# Shaping a minibinder against MntR

The target is the transcriptional regulator MntR from a Gemmatimonadota bacterium.

Target sequence: MILHYLPIMKDTGLSRSAEDYLKAVYSLNERGEAAGTNELARALEVQPGSVSGMIRRLAEEGLLEHEPYRGVRLTAEGSREALKILRRHRIIESFLVRRLGYDWEDVHAEAERLEHAASDRLIDRMAEAMGNPTTDPHGAPIPNREGKIDATPWPRLDEVAAGRRVTVRAVSDEDPERLRYFKSVSVVPGARAVVQRSGTDGGPVTLMVDGASEPLSMRPAVARRVAVAEM

Starting binder: MRRRRRRRRRIIRKLRQLLRRIRRRRASGDANNEDLREFFQEFIEILEEMAEDGVEYDEEIEELIFEILQEFLN

A model of the two together, with the target as the first chain:
């Protein structure tokens, strides 16, 4: 991998590869974990050897902090840049679903293509046309123009005790098959349900979605992708 | 540079052609969501080419982009 220095084509001034790295680190850090070389290589589908070079370059630019044995995390400036990229991504996904009729499981790859090419002015026009949404179709918060984001630490479905009522806040998954599954069982933003069996012991999570005829069961790894508000 | 100016002209031609095709399809009354998605994919391809070729978002290109976006909004 090479940090590709394009002329001033984007408002951020970062290459596509650099932007992808910052977004990936943000996602890992959001979960409260430092981003390791293997985690980043998997997320970005690149060789682990390529990760080290980009990390060093981004750290030299003041966007990442290198933490021995824990990988990297974003600096304050790195976070600002990552949130600009995330905003572009989430506005584009919202536009694709709301204006072009994409299914929510099909939008991620298309949004990835456009987010690196679109100017902030284009993104702002798309946002304005939709009434400046604050969440995307998956329930994820959309950063504002100033790089602020609702960072409410909603619990994950696999952490919820049996007997609790929940409202689904977001589904943080990019796998189209898993997104189709969630839609097929009505686990979507705004849905209400009762947790019948907790996943805290590593066993399956059982959930009774309001209006469903039968409870559903899912592995903790799948349930972990669902952010909820406990009632 | 001279190659950059040729690339810019190519981008403008592609944007204009796309805009005309969208307008023609909508004028016929046949445009559906699948057609719009295909046009939007073409739009994305042009923007990606622009970035790869180092073509800047100048006033003329931005105007064409916004006209195309407006067609998707209507």
């Amino acid at each position: 991998m090479i940090l590709h220095y394009l002329p001033i084509m984007k408002d951020t001034g970062l290459s596509r590869s650099a932007e992808d790295y910052l977004k990936a680190v943000y996602s890992l850090n959001e979960r409260g974990e430092a981003a390791g070389t293997n985690e980043l290589a998997r997320a970005l589908e690149v060789q682990p050897g390529s990760v080290s070079g980009m990390i060093r370059r981004l750290a030299e630019e003041g966007l990442l902090e290198h933490e021995p044995y824990r990988g990297v995390r974003l600096t304050a400036e790195g976070s600002r840049e990552a949130l600009k990229i995330l905003r572009r991504h989430r506005i584009i996904e919202s536009f694709l679903v709301r204006r072009l009729g994409y299914d929510w499981e099909d939008v991620h790859a298309e949004a990835e293509r456009l987010e690196h090419a679109a100017s902030d002015r284009l993104i702002d026009r798309m946002a304005e046309a939709m009434g400046n949404p604050t969440t995307d179709p998956h329930g994820a918060p959309i950063p504002n123009r100033e790089g602020k984001i609702d960072a409410t630490p909603w619990p994950r479905l696999d952490e919820v005790a049996a007997g609790r009522r929940v409202t689904v806040r977001a589904v943080s998954d990019e796998d189209p098959e898993r997104l189709r599954y969630f839609k097929s069982v009505s686990v979507v933003p705004g849905a209400r349900a009762v947790v019948q069996r907790s996943g805290t012991d590593g066993g399956p999570v059982t959930l009774m979605v309001d209006g469903a005829s039968e409870p559903l069961s899912m592995r903790p790894a799948v349930a972990r992708r669902v952010a909820v508000a406990e009632m | 540079m001279r190659r950059r100016r040729r690339r810019r002209r190519r981008i403008i031609r592609k944007l204009r052609q796309l805009l005309r095709r969208i307008r023609r399809r909508r004028a016929s009354g046949d445009a559906n969501n699948e057609d719009l998605r295909e046009f939007f994919q073409e739009f994305i391809e042009i923007l990606e080419e622009m970035a790869e070729d180092g073509v800047e978002y100048d006033e003329e290109i931005e105007e064409l982009i916004f006209e195309i976006l407006q067609e998707f909004l209507n």

Every structure and every effect on binding described here is a computational prediction, not a measurement.

## Helix 3 and its neighbours

Problem: Is p.Leu47Ile/p.Leu69Phe predicted to strengthen or weaken the complex?

Solution: Neither, so the starting design remains the incumbent, the best so far. On binder helix 2, Ile47 sits more snugly against target Leu114 and Ala117. On helix 3, Phe69 keeps target Met126 but trades Phe95 and Arg125 for Leu122. Gains and losses may cancel.

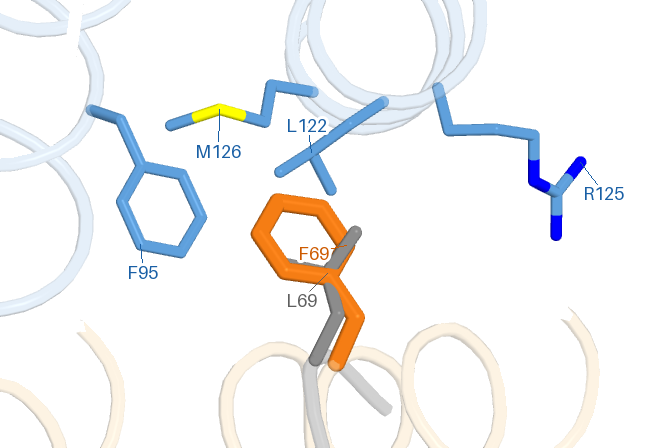
p.Leu69Phe, with the old side chain gray, the new one orange, and target Phe95, Leu122, Arg125 and Met126 blue. Throughout, dashed lines are the polar contacts of just the one model drawn; the text goes by what most predictions agree on, which may be fewer bonds.

Problem: Does p.Tyr57Leu/p.Leu73Tyr compromise recognition of the target?

Solution: Yes, predicted recognition suffers. In the incumbent, loop residue Tyr57 hydrogen-bonds to the backbone of target Ala117 and rests on Ser119, while Leu73 meets target Phe95, Arg99 and Ala129. The variant cannot be placed reliably, so its contacts offer no explanation.

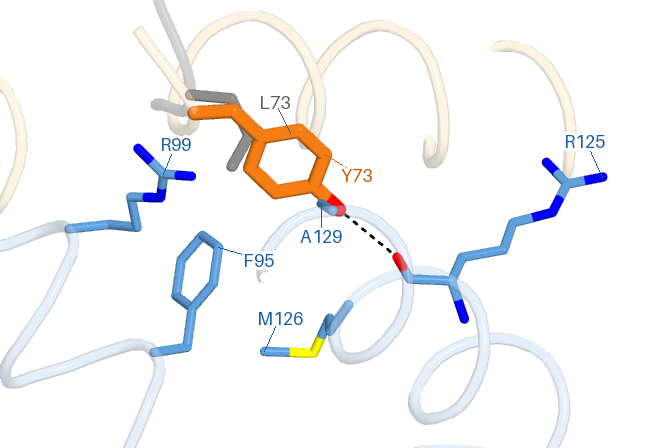
p.Leu73Tyr beside target Phe95, Arg99 and Ala129.

Problem: Is p.Leu73Ile a predicted gain-of-affinity substitution?

Solution: Yes, computed affinity improves greatly, and this becomes the incumbent. Near the end of helix 3, Ile73 keeps target Phe95 and Ala129, and its backbone still hydrogen-bonds to target Arg99, though it no longer packs against that residue. Its branched shape may fit better, but the contacts hardly explain so large a gain.

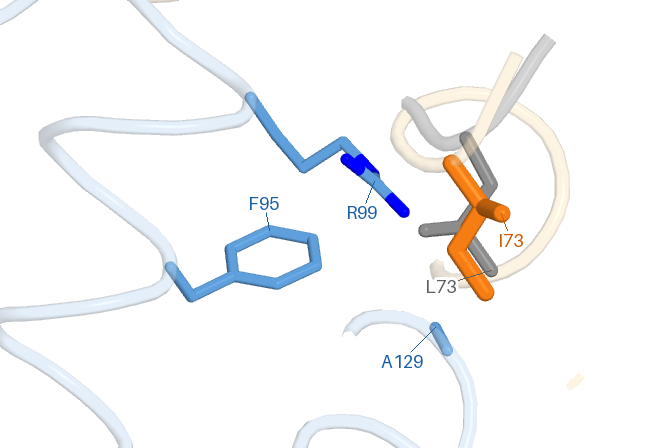
p.Leu73Ile beside target Phe95, Arg99 and Ala129.

Problem: Is p.Phe66Ile/p.Phe72Ala expected to make this a weaker binder?

Solution: Yes, far weaker in the prediction, with no dependable bound structure. Binder Phe66 normally covers target Arg121, Leu122 and Arg125, and binder Phe72 covers target Phe95 and Leu100. Removing both rings probably strips helix 3 of much of its packing.

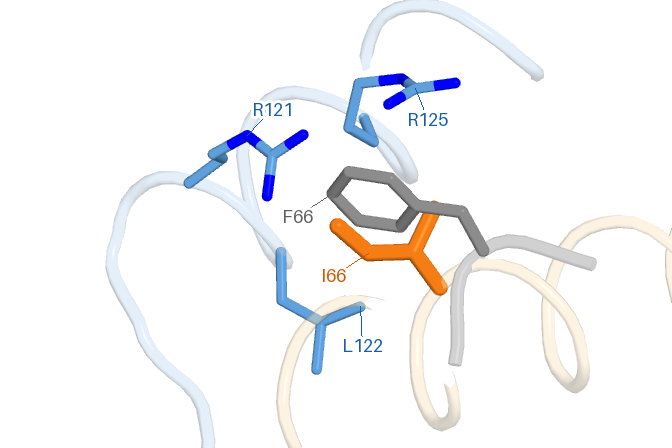
p.Phe66Ile beside target Arg121, Leu122 and Arg125.

## Helix 2, the loop and outlying positions

Problem: Does p.Ala51Gln strengthen or weaken the modelled complex?

Solution: It does neither. Binder Ala51 has no consistent partner, whereas glutamine reaches the backbone of target His116. That hydrogen bond may merely replace one with water.

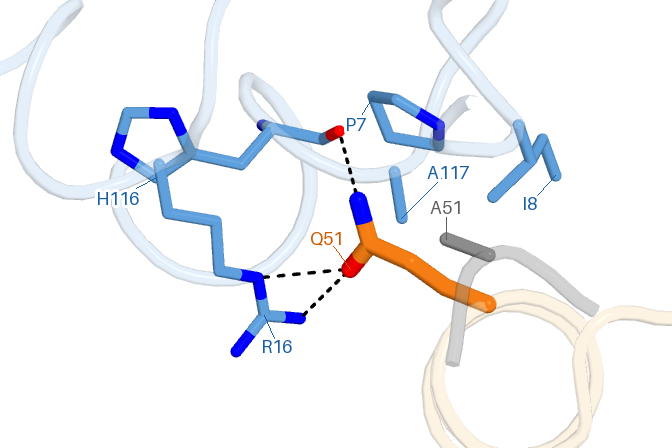
p.Ala51Gln near target His116 and Ala117.

Problem: Does p.Gln41Arg/p.Glu48Arg compromise recognition?

Solution: No, predicted recognition improves, and both substitutions join the incumbent. Binder position 41 trades hydrogen bonds to target Glu110 and Arg113 for one to Tyr102, still leaning on Glu110. Position 48 gives up a salt bridge with target Arg113 and bonds to its backbone, despite the nearby positive charges of target Arg16 and Arg113. Binder Leu47 and Ala51 also gain packing, so helix 2 may seat better. Neither substitution can be credited alone.

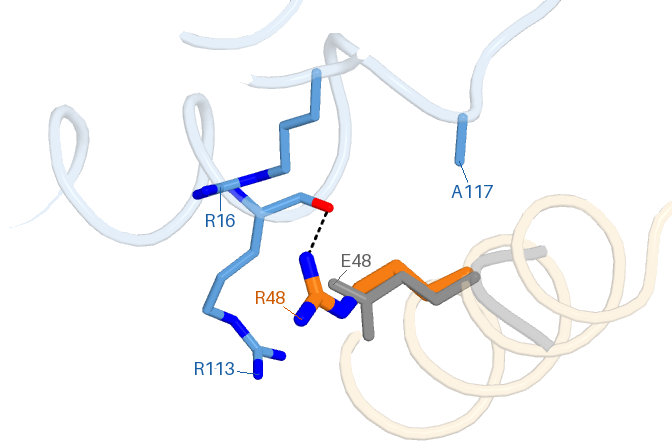
p.Glu48Arg beside target Arg16, Arg113 and Ala117.

Problem: Does p.Tyr57His/p.Ile73Leu bring a predicted gain of affinity?

Solution: No, computed affinity drops sharply. His57 only grazes target Ser119, where tyrosine rests firmly. Leu73 again lies against target Arg99 but lacks the backbone hydrogen bond. The earlier gain from isoleucine suggests that this reversal contributes.

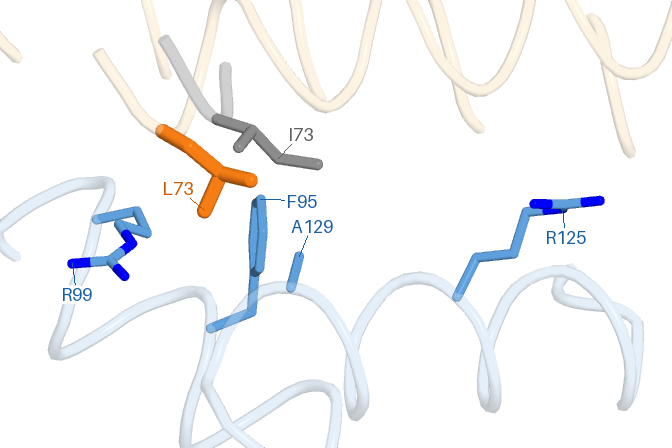
p.Ile73Leu beside target Phe95, Arg99 and Ala129.

Problem: Is p.Arg3Gln expected to make this a weaker binder?

Solution: No, predicted binding is essentially unchanged. Neither side chain at this helix 1 position holds a contact with the target, which probably explains the indifference.

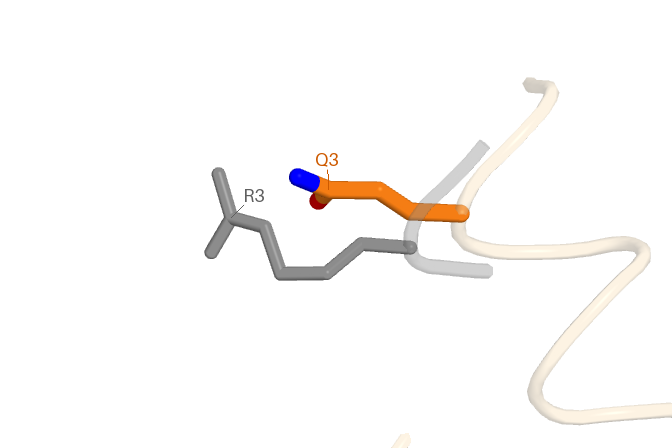
p.Arg3Gln, with no target residue near enough to draw.

Problem: Does p.Arg48Glu/p.Glu62Leu strengthen or weaken the modelled complex?

Solution: It weakens the modelled complex greatly. Glu48 restores the salt bridge with target Arg113, but the backbone bond disappears, as do the recent gains at binder positions 41, 47 and 51. On helix 3, Leu62 touches target Arg121 without pairing with its charge. Either change could be costly.

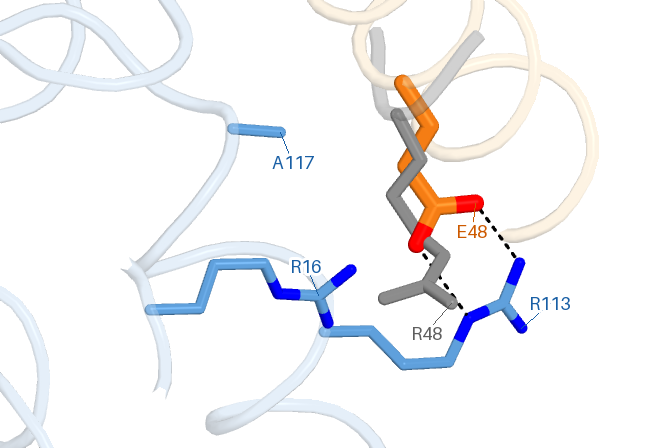
p.Arg48Glu beside target Arg16, Arg113 and Ala117.

## The hydrophobic patch and its rim

Problem: Does p.Phe72Leu compromise recognition?

Solution: Yes, predicted recognition is compromised. Phenylalanine spans target Phe95 and Leu100, while leucine only brushes Leu100. Hydrophobicity alone seems insufficient here without the ring's reach.

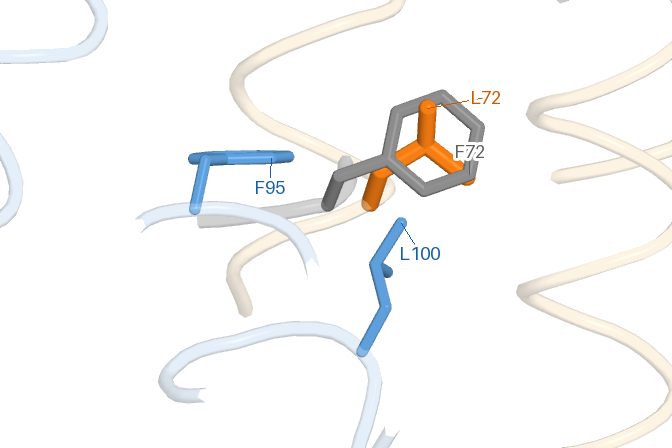
p.Phe72Leu beside target Phe95 and Leu100.

Problem: Is p.Ala51Gln/p.Gln70Asp predicted to gain affinity?

Solution: No, computed affinity stays about level. Gln51 again bonds to the backbone of target His116. Asp70 turns a glancing contact with target Arg125 into a salt bridge, but binder Phe66 loses its hold on that arginine, perhaps offsetting the benefit.

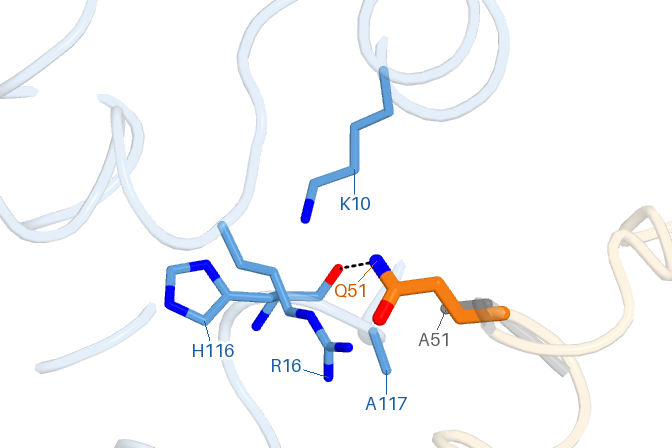
p.Ala51Gln near target Lys10, Arg16, His116 and Ala117.

Problem: Is p.Glu62Ala expected to make this a weaker binder?

Solution: Yes, it is predicted to be much weaker, and its placement becomes uncertain. Glutamate both lies against target Arg121 and forms a salt bridge with it. Small, uncharged alanine probably replaces neither interaction.

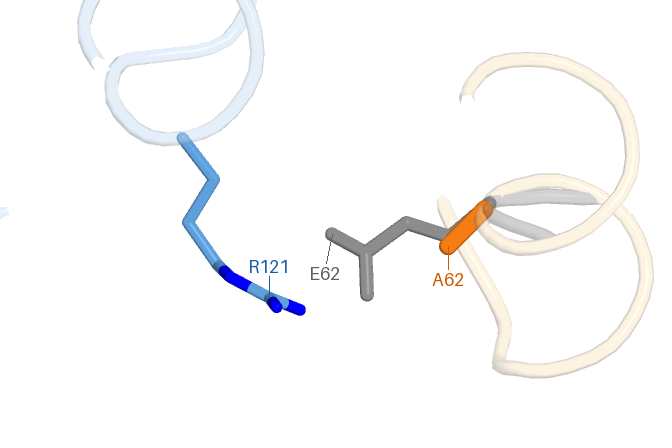
p.Glu62Ala laid onto the earlier design's pose, beside target Arg121.

Problem: Does p.Arg37Leu strengthen or weaken the modelled complex?

Solution: The prediction is a far weaker complex. On helix 2, Arg37 lies against target Leu100 and Tyr102 and hydrogen-bonds to the Leu100 backbone. Leucine retains only Tyr102. Binder positions 44, 47 and 51 also lose contacts, suggesting that the arginine anchors the whole helix.

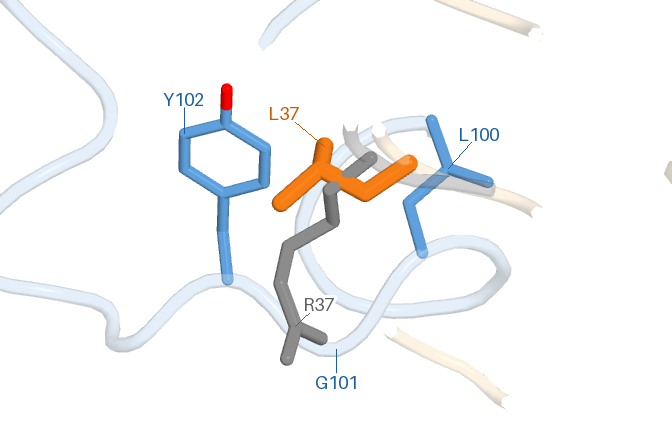
p.Arg37Leu beside target Leu100, Gly101 and Tyr102.

Problem: Does p.Leu36Gln/p.Leu47Ile compromise recognition?

Solution: No, predicted recognition is about the same. Either residue at binder position 36 only skims target Leu100. Ile47 keeps target Leu114 and adds Ala117, with no evident benefit.

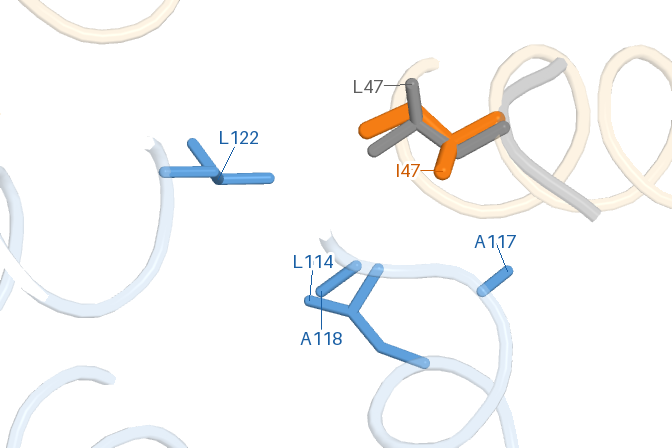
p.Leu47Ile near target Leu114, Ala117 and Leu122.

## Across both contact helices

Problem: Is p.Glu62Ile a predicted gain-of-affinity substitution?

Solution: No, it reduces computed affinity. Isoleucine stays against target Arg121 but loses the salt bridge. The retained packing may explain why it costs less than alanine.

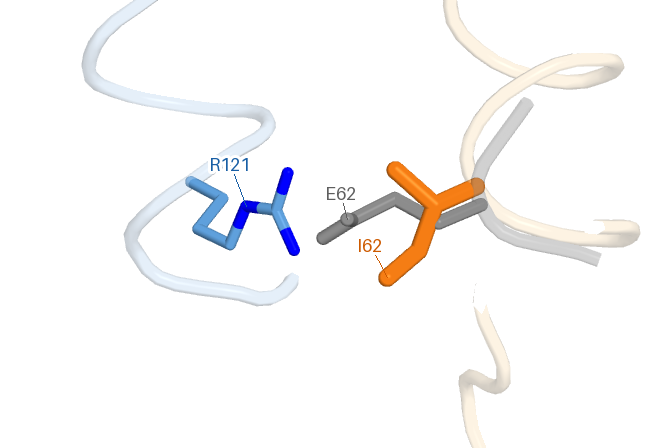
p.Glu62Ile beside target Arg121.

Problem: Is p.Ile44Arg/p.Leu69Val expected to make this a weaker binder?

Solution: Yes, predicted binding weakens. Ile44 nestles among target Glu110, Arg113 and Leu114. Arginine there forms a salt bridge with Glu110 but brings like charge near Arg113. The shorter Val69 scarcely reaches target Phe95, Leu122, Arg125 and Met126, all of which leucine contacts. Repulsion, looser packing or both may be responsible.

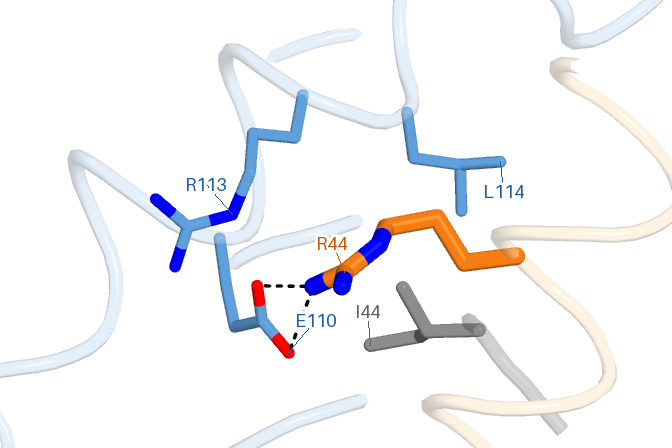
p.Ile44Arg beside target Glu110, Arg113 and Leu114.

Problem: Does p.Glu62Thr/p.Phe66Leu strengthen or weaken the modelled complex?

Solution: It does neither, and the incumbent stays. Thr62 touches target Arg121 without a salt bridge, and Leu66 keeps target Arg121 and Arg125 but loses Leu122. Binder Phe40 gains target Met126, which may compensate. In this pairing, the salt bridge and the ring appear dispensable.

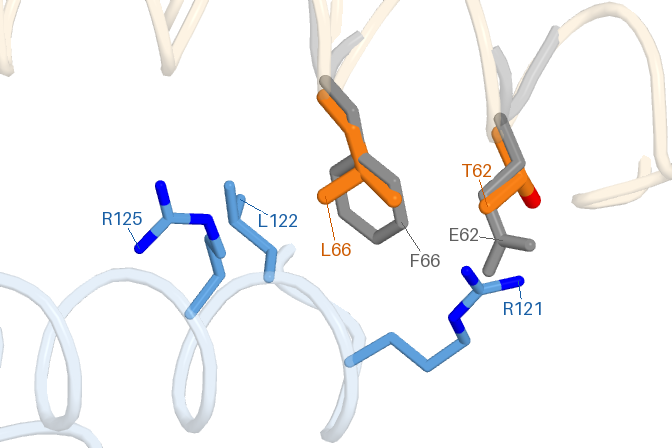
p.Glu62Thr/p.Phe66Leu beside target Arg121, Leu122 and Arg125.

Problem: Does p.Phe40Gln/p.Leu69Met compromise recognition?

Solution: Yes, predicted recognition is badly compromised. Phe40 sits among target Phe95, Leu96, Leu100 and Leu114, whereas glutamine keeps only Leu100 and bonds to the Arg99 backbone. Met69 retains target Phe95 and Met126 but loses Leu122 and Arg125. The binder shifts, and its Arg37 loses its contacts. A polar group in the hydrophobic centre is a plausible cause, though this trial does not isolate it.

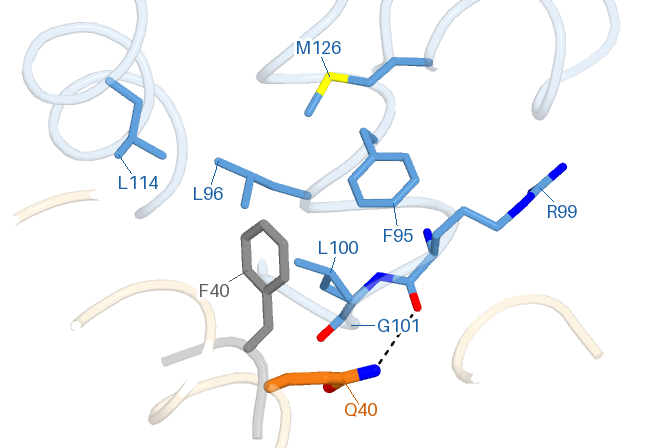
p.Phe40Gln near target Phe95, Leu96, Arg99, Leu100 and Leu114.

## The whole interface

The best design carries p.Gln41Arg/p.Glu48Arg/p.Leu73Ile and is predicted to bind far better than the start, with a confidently modelled interface.

Final binder: MRRRRRRRRRIIRKLRQLLRRIRRRRASGDANNEDLREFFREFIEILREMAEDGVEYDEEIEELIFEILQEFIN

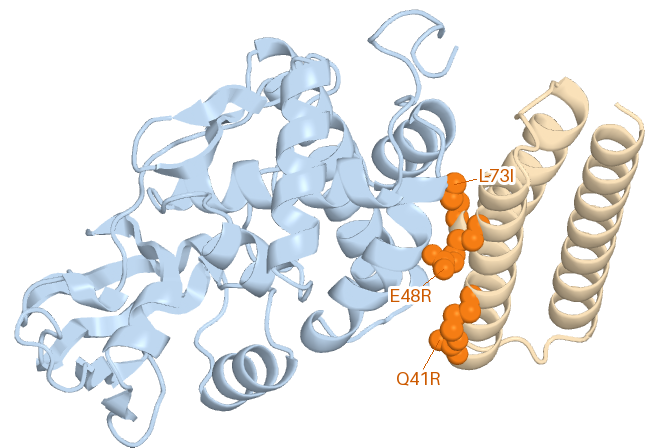
The final complex, with the target pale blue, the binder pale orange and the side chains that differ from the start as orange spheres.

The predictions favor a hydrophobic binder face of Phe40, Ile44, Leu69, Phe72 and Ile73, laid over the target surface around Phe95, Leu100, Leu114 and Leu122. Single substitutions support phenylalanine at 72 and isoleucine at 73, each over leucine. Paired ones argue less directly against polar or charged residues at 40 and 44 and a shorter side chain at 69.

At the rim, the predictions favor binder Arg37, which bonds to the target backbone, and Arg41 with Arg48 as a pair. Opposite target Arg121, binder position 62 does better with glutamate than with alanine or isoleucine, although threonine is tolerated alongside Leu66. Extra polar contacts from binder positions 51 and 70 bring no predicted gain, so a new hydrogen bond or salt bridge is not by itself a sign of a better design.